Biochemist: The target is a DUF2203 domain-containing protein from Bacillaceae: MKRYTLEEANQLLPILSKEFDSLHNLQREFDLWYESFQQVEPHLNADEKAEWEKRIQYMELEAEIFISNILSHGVWFEDAFSSTLHFPAILNGEKGIFKWHPEEPLITVYQSAEEKITPLNLVN

The starting antibody Fv, numbered sequentially along each chain, is: VH: QVQLQQSGPRLVRPSQTLSLTCAISGDSITSRNAFWSWIRQSPSRGLEWLGRTYYRSGWSNDYAVSVKSRITVNPDTSRNQFTLQLNSVTPEDTALYYCARLYRQLLVFVFDYWGQGTLVTVSS VL: QSALTQPASVSGSPGQSITISCTGTSSDVRRSNRITWYQQHPDKAPKVLLYYLGIRASGVSSRFSGSKSGNTASLTISGLQAEDQADYHCSSKLSISSWVFGGGTKLTVL

Co-folded model of the target and the binder:
Amino acid sequence: MKRYTLEEANQLLPILSKEFDSLHNLQREFDLWYESFQQVEPHLNADEKAEWEKRIQYMELEAEIFISNILSHGVWFEDAFSSTLHFPAILNGEKGIFKWHPEEPLITVYQSAEEKITPLNLVN
Amino acid sequence: QVQLQQSGPRLVRPSQTLSLTCAISGDSITSRNAFWSWIRQSPSRGLEWLGRTYYRSGWSNDYAVSVKSRITVNPDTSRNQFTLQLNSVTPEDTALYYCARLYRQLLVFVFDYWGQGTLVTVSS
Amino acid sequence: QSALTQPASVSGSPGQSITISCTGTSSDVRRSNRITWYQQHPDKAPKVLLYYLGIRASGVSSRFSGSKSGNTASLTISGLQAEDQADYHCSSKLSISSWVFGGGTKLTVL
């Protein structure tokens, strides 16, 4: 399993941020689709309903691709409803975890194997 | 914290209507990311999704094909609760009934909060 | 037929690894990516364990992991502990508006 240095992890963030931007765009597109679908669905015939449902099938496939791209870097989500990613890390020879939220331009949190949380922007 | 509290009769005679209520706290029944669902569990069939109600620009329902002719799920916004009605019950409808929230984020869907369960026996 | 198929039971000893399978019939090569796993202790409601793509729910031990091969998703529990004794259910979206569960697997820790 690859462990990231802080520099390596920070170099990955623009790539990961692009995947998150794509996921958020899909979520907005799904929200608009769903609101529109509810308004028209009672009036759709079977063929029309199938056409509406095709769009959501594409969105689900795209989301799987973007999530898989994120996970392919050996990182993992803190949980399914958080955008916070955990990186397997090594810092000063010690194994730990970097934690990053996409709203931040750089990684600012490190948790050592001893579970001590260190703010990285204060210790540089 | 979201909590789902179930209530309703535990014994129902054959041919009658099974009726259960699920009260929601910590979330709104009109939450845009939520779908309010009923699921039942029996030794012979395991977990079985029955249907849902949800609000976007209006109320909608979706029902499992196996019960579609007999089921109704109704929201009550004033009480922040939803009900299950299953008509013309038989002993095969004897099961542990759960209400559950299906929650969506990033095009991922999960039943994340469940009621405590109500064992309903259909018997003469 | 379209049900998700799980073994009825599996067993293991503390410290071992065990795997629970969930197989569906599918023309969609990505069905195994869409499996969500639930853990259910006796007399409790199910609790989400792994989401789509094997993402762990908050507070779930890294001893739990998901994998796939073809149209089969697998839940692996490493370092088996007594509290892992429970029923395990897989679930998948059947359509945009409907859901299906596997038959459930009872895990016994010996």

Structural biologist: All the structures and changes in binding here are predictions, not measurements.

Biochemist: What does light Ile96→Val do? That CDR-L3 isoleucine rests against target Trp33, Glu53 and Ile56.

Structural biologist: The mutant is predicted to bind worse than the start, which remains the baseline. Its pose is uncertain, but valine may be too short for that largely hydrophobic patch.

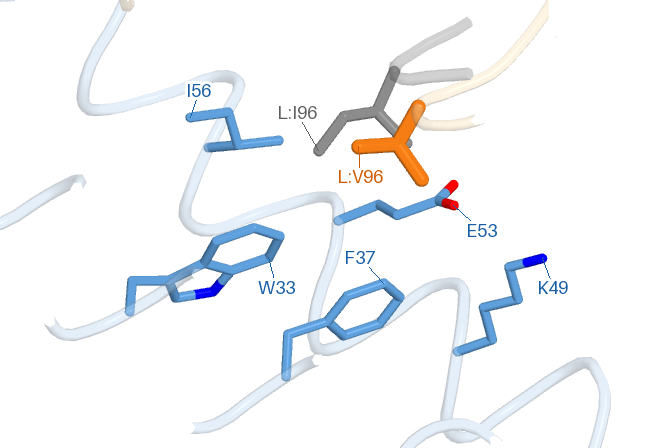
Light Ile96→Val, old side chain gray and new orange, with target Trp33, Glu53 and Ile56 in blue. Here and below, any dashes link polar atoms that lie close in one sampled model; the discussion ignores those that don't recur across predictions.

Biochemist: And light Arg34→Tyr, in CDR-L1? The arginine forms a salt bridge with target Glu64.

Structural biologist: Predicted affinity is lower, so arginine stays. No reliable pose emerges; a rigid aromatic ring may fit poorly beside this acidic surface.

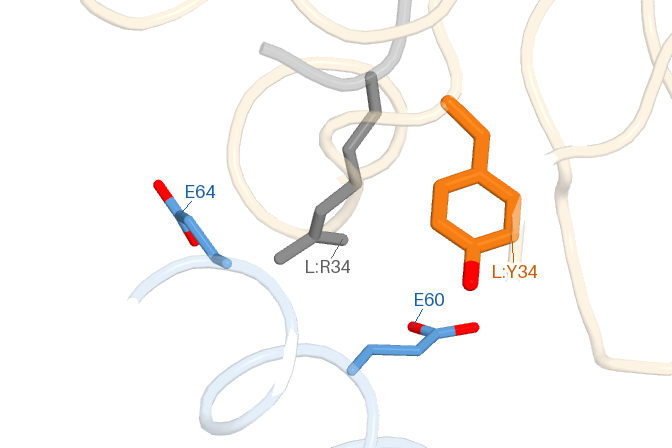
Light Arg34→Tyr near target Glu60 and Glu64.

Biochemist: Suppose heavy Tyr103→Leu and Leu106→Val, in CDR-H3, accompany light Arg34→Ser. The originals respectively touch target Phe81, make a backbone hydrogen bond to Gln27, and pair with Glu64.

Structural biologist: That ranks far worse and is dropped. With three substitutions and no dependable structure, the loss can't be assigned to any one.

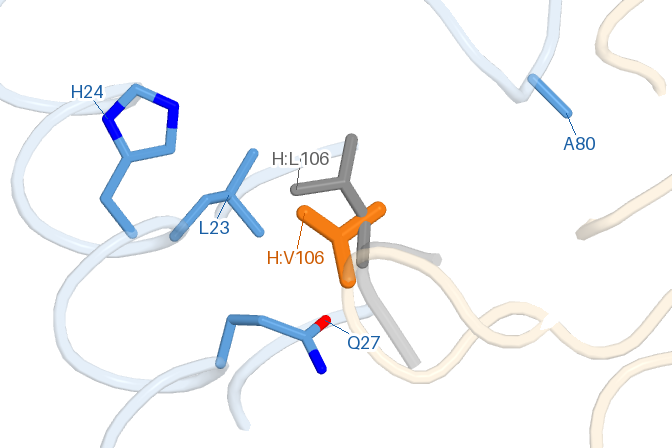
Heavy Leu106→Val near target Leu23, His24 and Gln27.

Biochemist: What about heavy Tyr103→Glu with Leu107→Tyr? The tyrosine meets target Phe81, while the leucine nestles among target Leu26, Phe30, Met59 and Ala63.

Structural biologist: Predicted affinity is far lower, so neither is kept. The new contacts are uncertain, but a charge beside a phenyl ring could be costly, as could crowding the leucine's pocket.

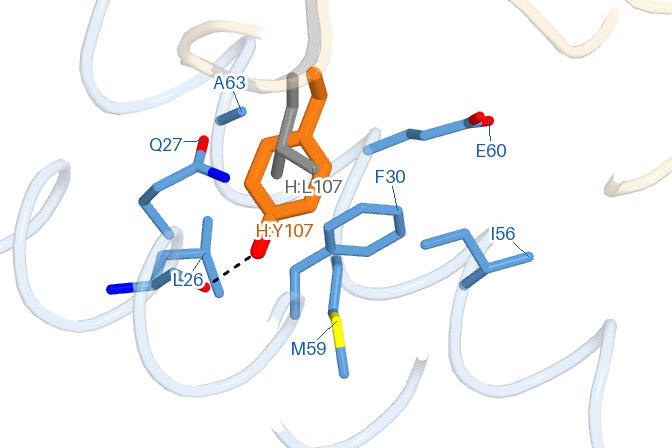
Heavy Leu107→Tyr among target Leu26, Phe30, Met59 and Ala63.

Biochemist: Light Arg30, in CDR-L1, has no consistent target contact. How does Arg30→Met fare?

Structural biologist: It ranks about the same, and the baseline stands. Methionine finds no partner either. Elsewhere, light Ile96 gains contact with target Tyr34, while heavy Arg32 loses its salt bridge to target Asp31.

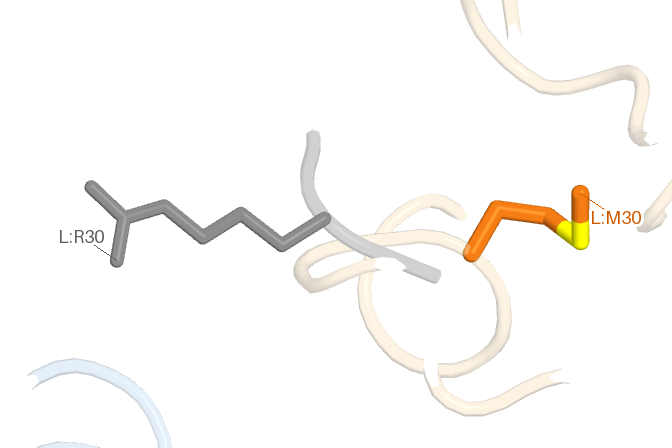
Light Arg30→Met, with the old binder overlaid on the new pose and no target residue close enough to draw.

Biochemist: And light Ser58→Met, in CDR-L2, where serine lies against target Asp79?

Structural biologist: This mutant is predicted to bind better and becomes the baseline. Methionine spans target Glu78 and Asp79, and light Tyr51 gains a hydrogen bond to the latter. Either addition may help in this background.

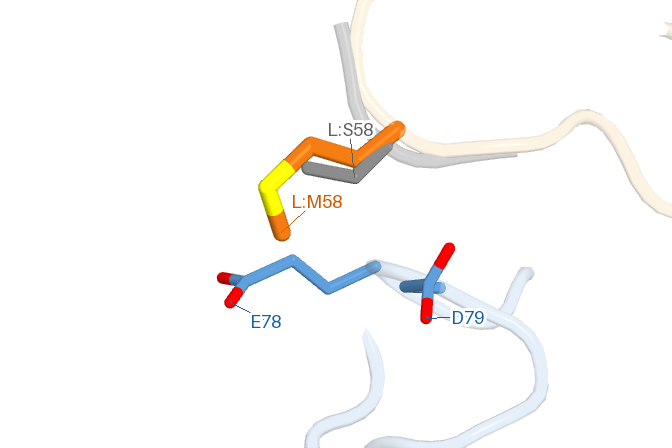
Light Ser58→Met beside target Glu78 and Asp79.

Biochemist: Heavy Leu106 touches target Leu23, and its backbone bonds to target Gln27. What happens with Leu106→Tyr?

Structural biologist: Predicted affinity is essentially unchanged, so it isn't adopted. Tyrosine keeps the backbone bond, contacts target Phe20, Leu23 and His24, and hydrogen-bonds to His24 and Ser83. Losses elsewhere, including light Ile55 against target Phe77, may offset those gains.

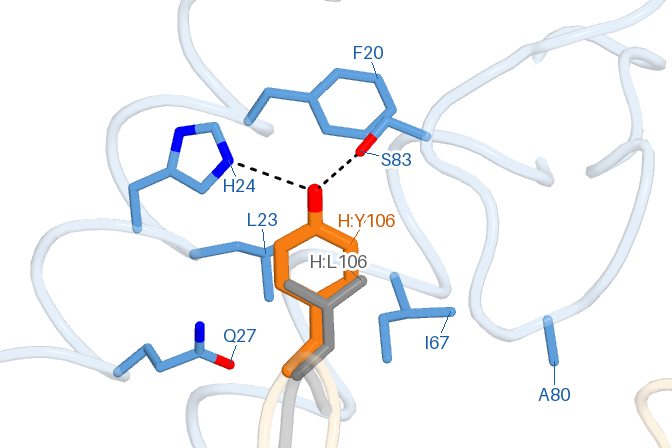
Heavy Leu106→Tyr with target Phe20, Leu23, His24 and Ser83.

Biochemist: Consider heavy Tyr54→Ile and Asp112→Tyr with light Tyr51→Phe. Heavy Tyr54, in CDR-H2, packs against and hydrogen-bonds to target Tyr34, and heavy Asp112 grazes target Phe81. The light framework tyrosine covers target Ala80 and Phe81 while bonding to Asp79.

Structural biologist: The combination ranks worse and is set aside. Heavy Tyr112 now leans on target Phe81, but heavy Ile54 only brushes the target, and light Phe51 keeps its packing without the bond. Heavy Ser60 also loses a hydrogen bond to target Gln38. Together, these losses probably outweigh the gains.

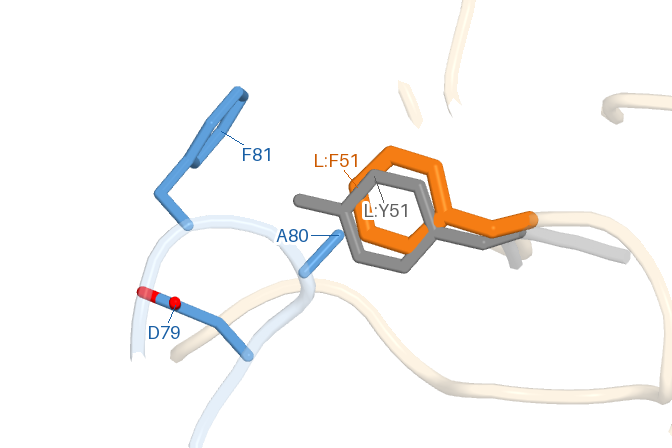
Light Tyr51→Phe beside target Asp79, Ala80 and Phe81.

Biochemist: What of heavy Tyr54→Leu, again facing target Tyr34, with light Lys93→Arg? That CDR-L3 lysine pairs with target Glu60.

Structural biologist: Predicted affinity is higher, and both enter the baseline. Leucine retains packing against target Tyr34, while arginine bridges target Glu53 and Glu60 and touches Ile56. Heavy Arg56 also gains a salt bridge to target Asp31. Arginine's broad charged group plausibly suits two glutamates, though neither substitution is tested alone.

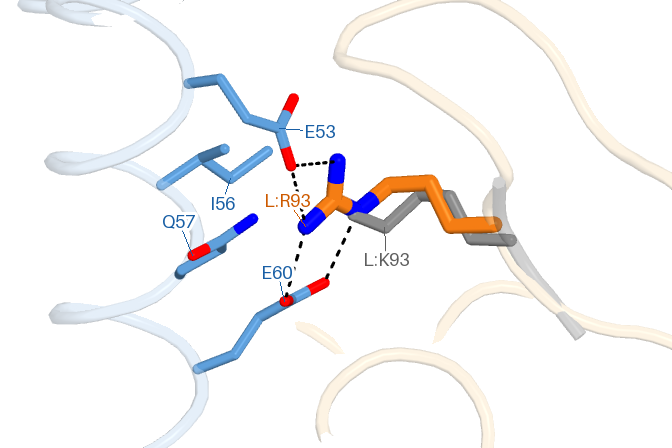
Light Lys93→Arg with target Glu53, Ile56 and Glu60.

Biochemist: Light Arg34 now pairs with target Glu60 and Glu64. What does Arg34→Thr do?

Structural biologist: It ranks about level, leaving the baseline alone. Threonine scarcely reaches target Glu60, but light Asn33 picks up a hydrogen bond to target Glu64, perhaps compensating for the missing salt bridges.

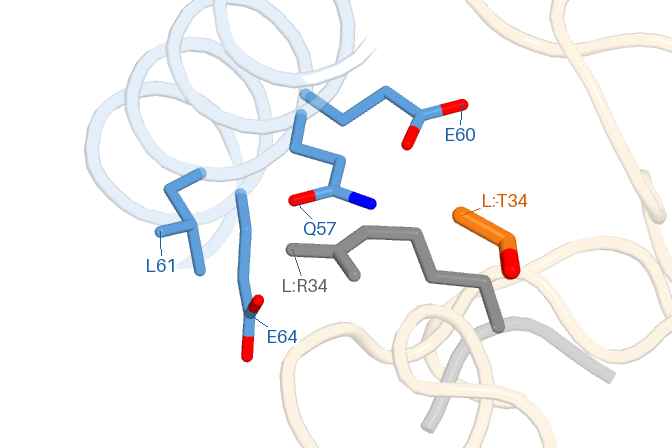
Light Arg34→Thr near target Glu60 and Glu64.

Biochemist: How about heavy Ser60→Tyr, Arg104→Leu and Leu106→Tyr? The CDR-H2 serine touches target Gln38. In CDR-H3, the arginine lies on target Phe30 and pairs with Asp31, and the leucine meets target Leu23 and Gln27.

Structural biologist: The mutant is predicted to bind better, so all three carry forward. Heavy Tyr60 still contacts target Gln38, and heavy Leu104 keeps target Phe30 without the salt bridge. Heavy Tyr106 sits among target Phe20, Leu23, His24 and Phe81, hydrogen-bonding to His24 and Ser83. Broader hydrophobic coverage may help, but Leu106→Tyr alone is neutral in the earlier baseline, so credit belongs to the set.

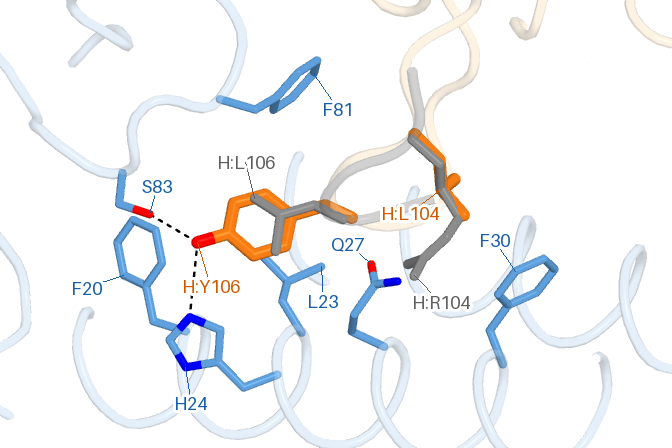
Heavy Leu106→Tyr and Arg104→Leu with target Phe20, His24, Phe30 and Ser83.

Biochemist: What if light Met58→Ser restores the original residue? Methionine currently spans target Glu78 and Asp79.

Structural biologist: Predicted affinity hardly moves, and methionine stays. Serine touches target Asp79 and hydrogen-bonds to the backbone of Glu78, while light Tyr51 bonds to target Ala80's backbone. Methionine's advantage apparently depends on its surroundings.

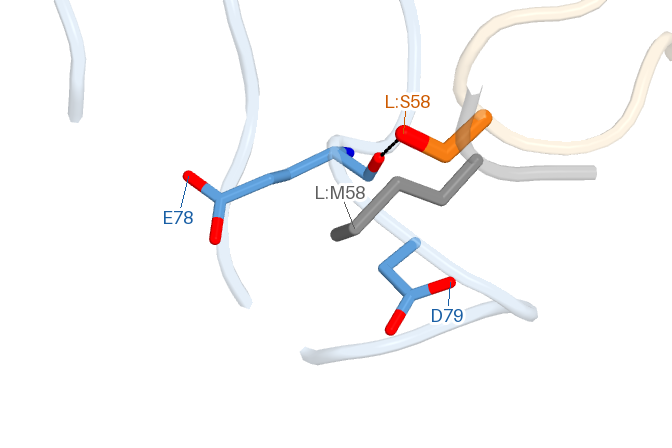
Light Met58→Ser beside target Glu78 and Asp79.

Biochemist: And heavy Leu107→Met and Phe109→Ile with light Arg93→Ala? The leucine fills the pocket beside target Leu26, the CDR-H3 phenylalanine meets target Phe30, and the arginine bridges target Glu53 and Glu60.

Structural biologist: This ranks far worse, and none is retained. Methionine stays in the pocket, trading target Leu26 for Ile56, but isoleucine and alanine make no lasting contact. Losing aromatic packing and both salt bridges probably hurts, though their shares can't be separated.

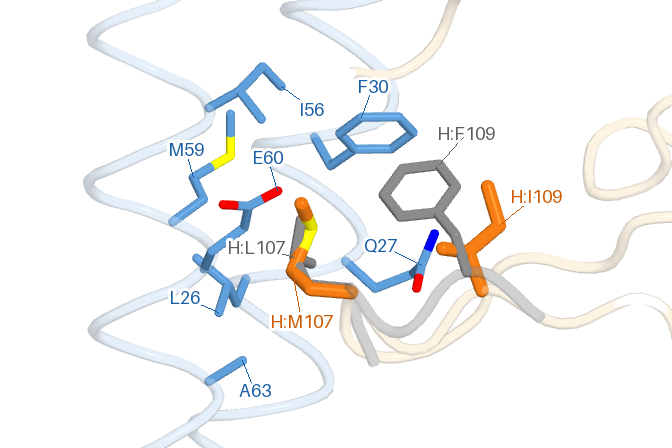
Heavy Leu107→Met and Phe109→Ile with target Leu26, Phe30, Ile56 and Met59.

Biochemist: What about heavy Tyr60→Gln with light Arg34→Leu and Leu53→His? The tyrosine touches target Gln38, the arginine touches target Glu60 and pairs with Glu64, and the CDR-L2 leucine covers target Glu64 and Ile67.

Structural biologist: It is predicted to bind about equally well, so the baseline holds. The replacements contact target Gln38, Glu60 and Glu64, respectively. The salt bridge and Ile67 contact disappear, suggesting these positions are tolerant or their effects cancel.

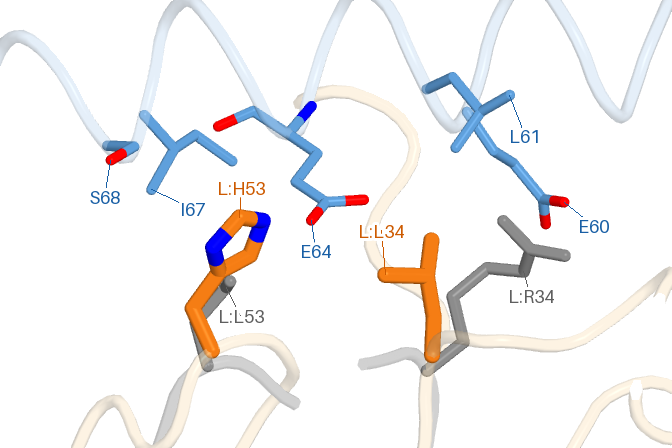
Light Arg34→Leu and Leu53→His near target Glu60, Glu64 and Ile67.

Biochemist: Which design ranks best overall?

Structural biologist: The one carrying heavy Tyr54→Leu, Ser60→Tyr, Arg104→Leu and Leu106→Tyr, plus light Ser58→Met and Lys93→Arg. It ranks far better than the start, with a confidently predicted interface: VH: QVQLQQSGPRLVRPSQTLSLTCAISGDSITSRNAFWSWIRQSPSRGLEWLGRTLYRSGWYNDYAVSVKSRITVNPDTSRNQFTLQLNSVTPEDTALYYCARLYLQYLVFVFDYWGQGTLVTVSS VL: QSALTQPASVSGSPGQSITISCTGTSSDVRRSNRITWYQQHPDKAPKVLLYYLGIRAMGVSSRFSGSKSGNTASLTISGLQAEDQADYHCSSRLSISSWVFGGGTKLTVL

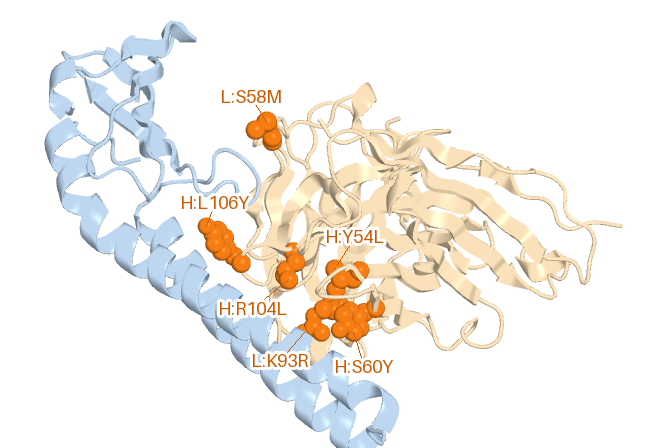
The final complex, target pale blue and binder pale orange, with side chains that differ from the start as orange spheres.

Biochemist: So what does this target want from a binder?

Structural biologist: The predictions favor a hydrophobic CDR-H3: heavy Leu104, Leu107 and Phe109 around target Phe30, with heavy Tyr106 reaching target His24 and Ser83. Alongside, they favor light Arg93's positive charge between target Glu53 and Glu60, light Ile96's nonpolar bulk by target Trp33, and packing from heavy Leu54 and light Tyr51 on target Tyr34 and Phe81, respectively. Light 30 and 58 and heavy 60 look more permissive, and light 34 can do without its charge.

They disfavor valine at light 96 and tyrosine at light 34. Judging only from combined substitutions, they also argue against disturbing heavy Tyr103, Leu107 or Phe109, or removing the charge at light 93.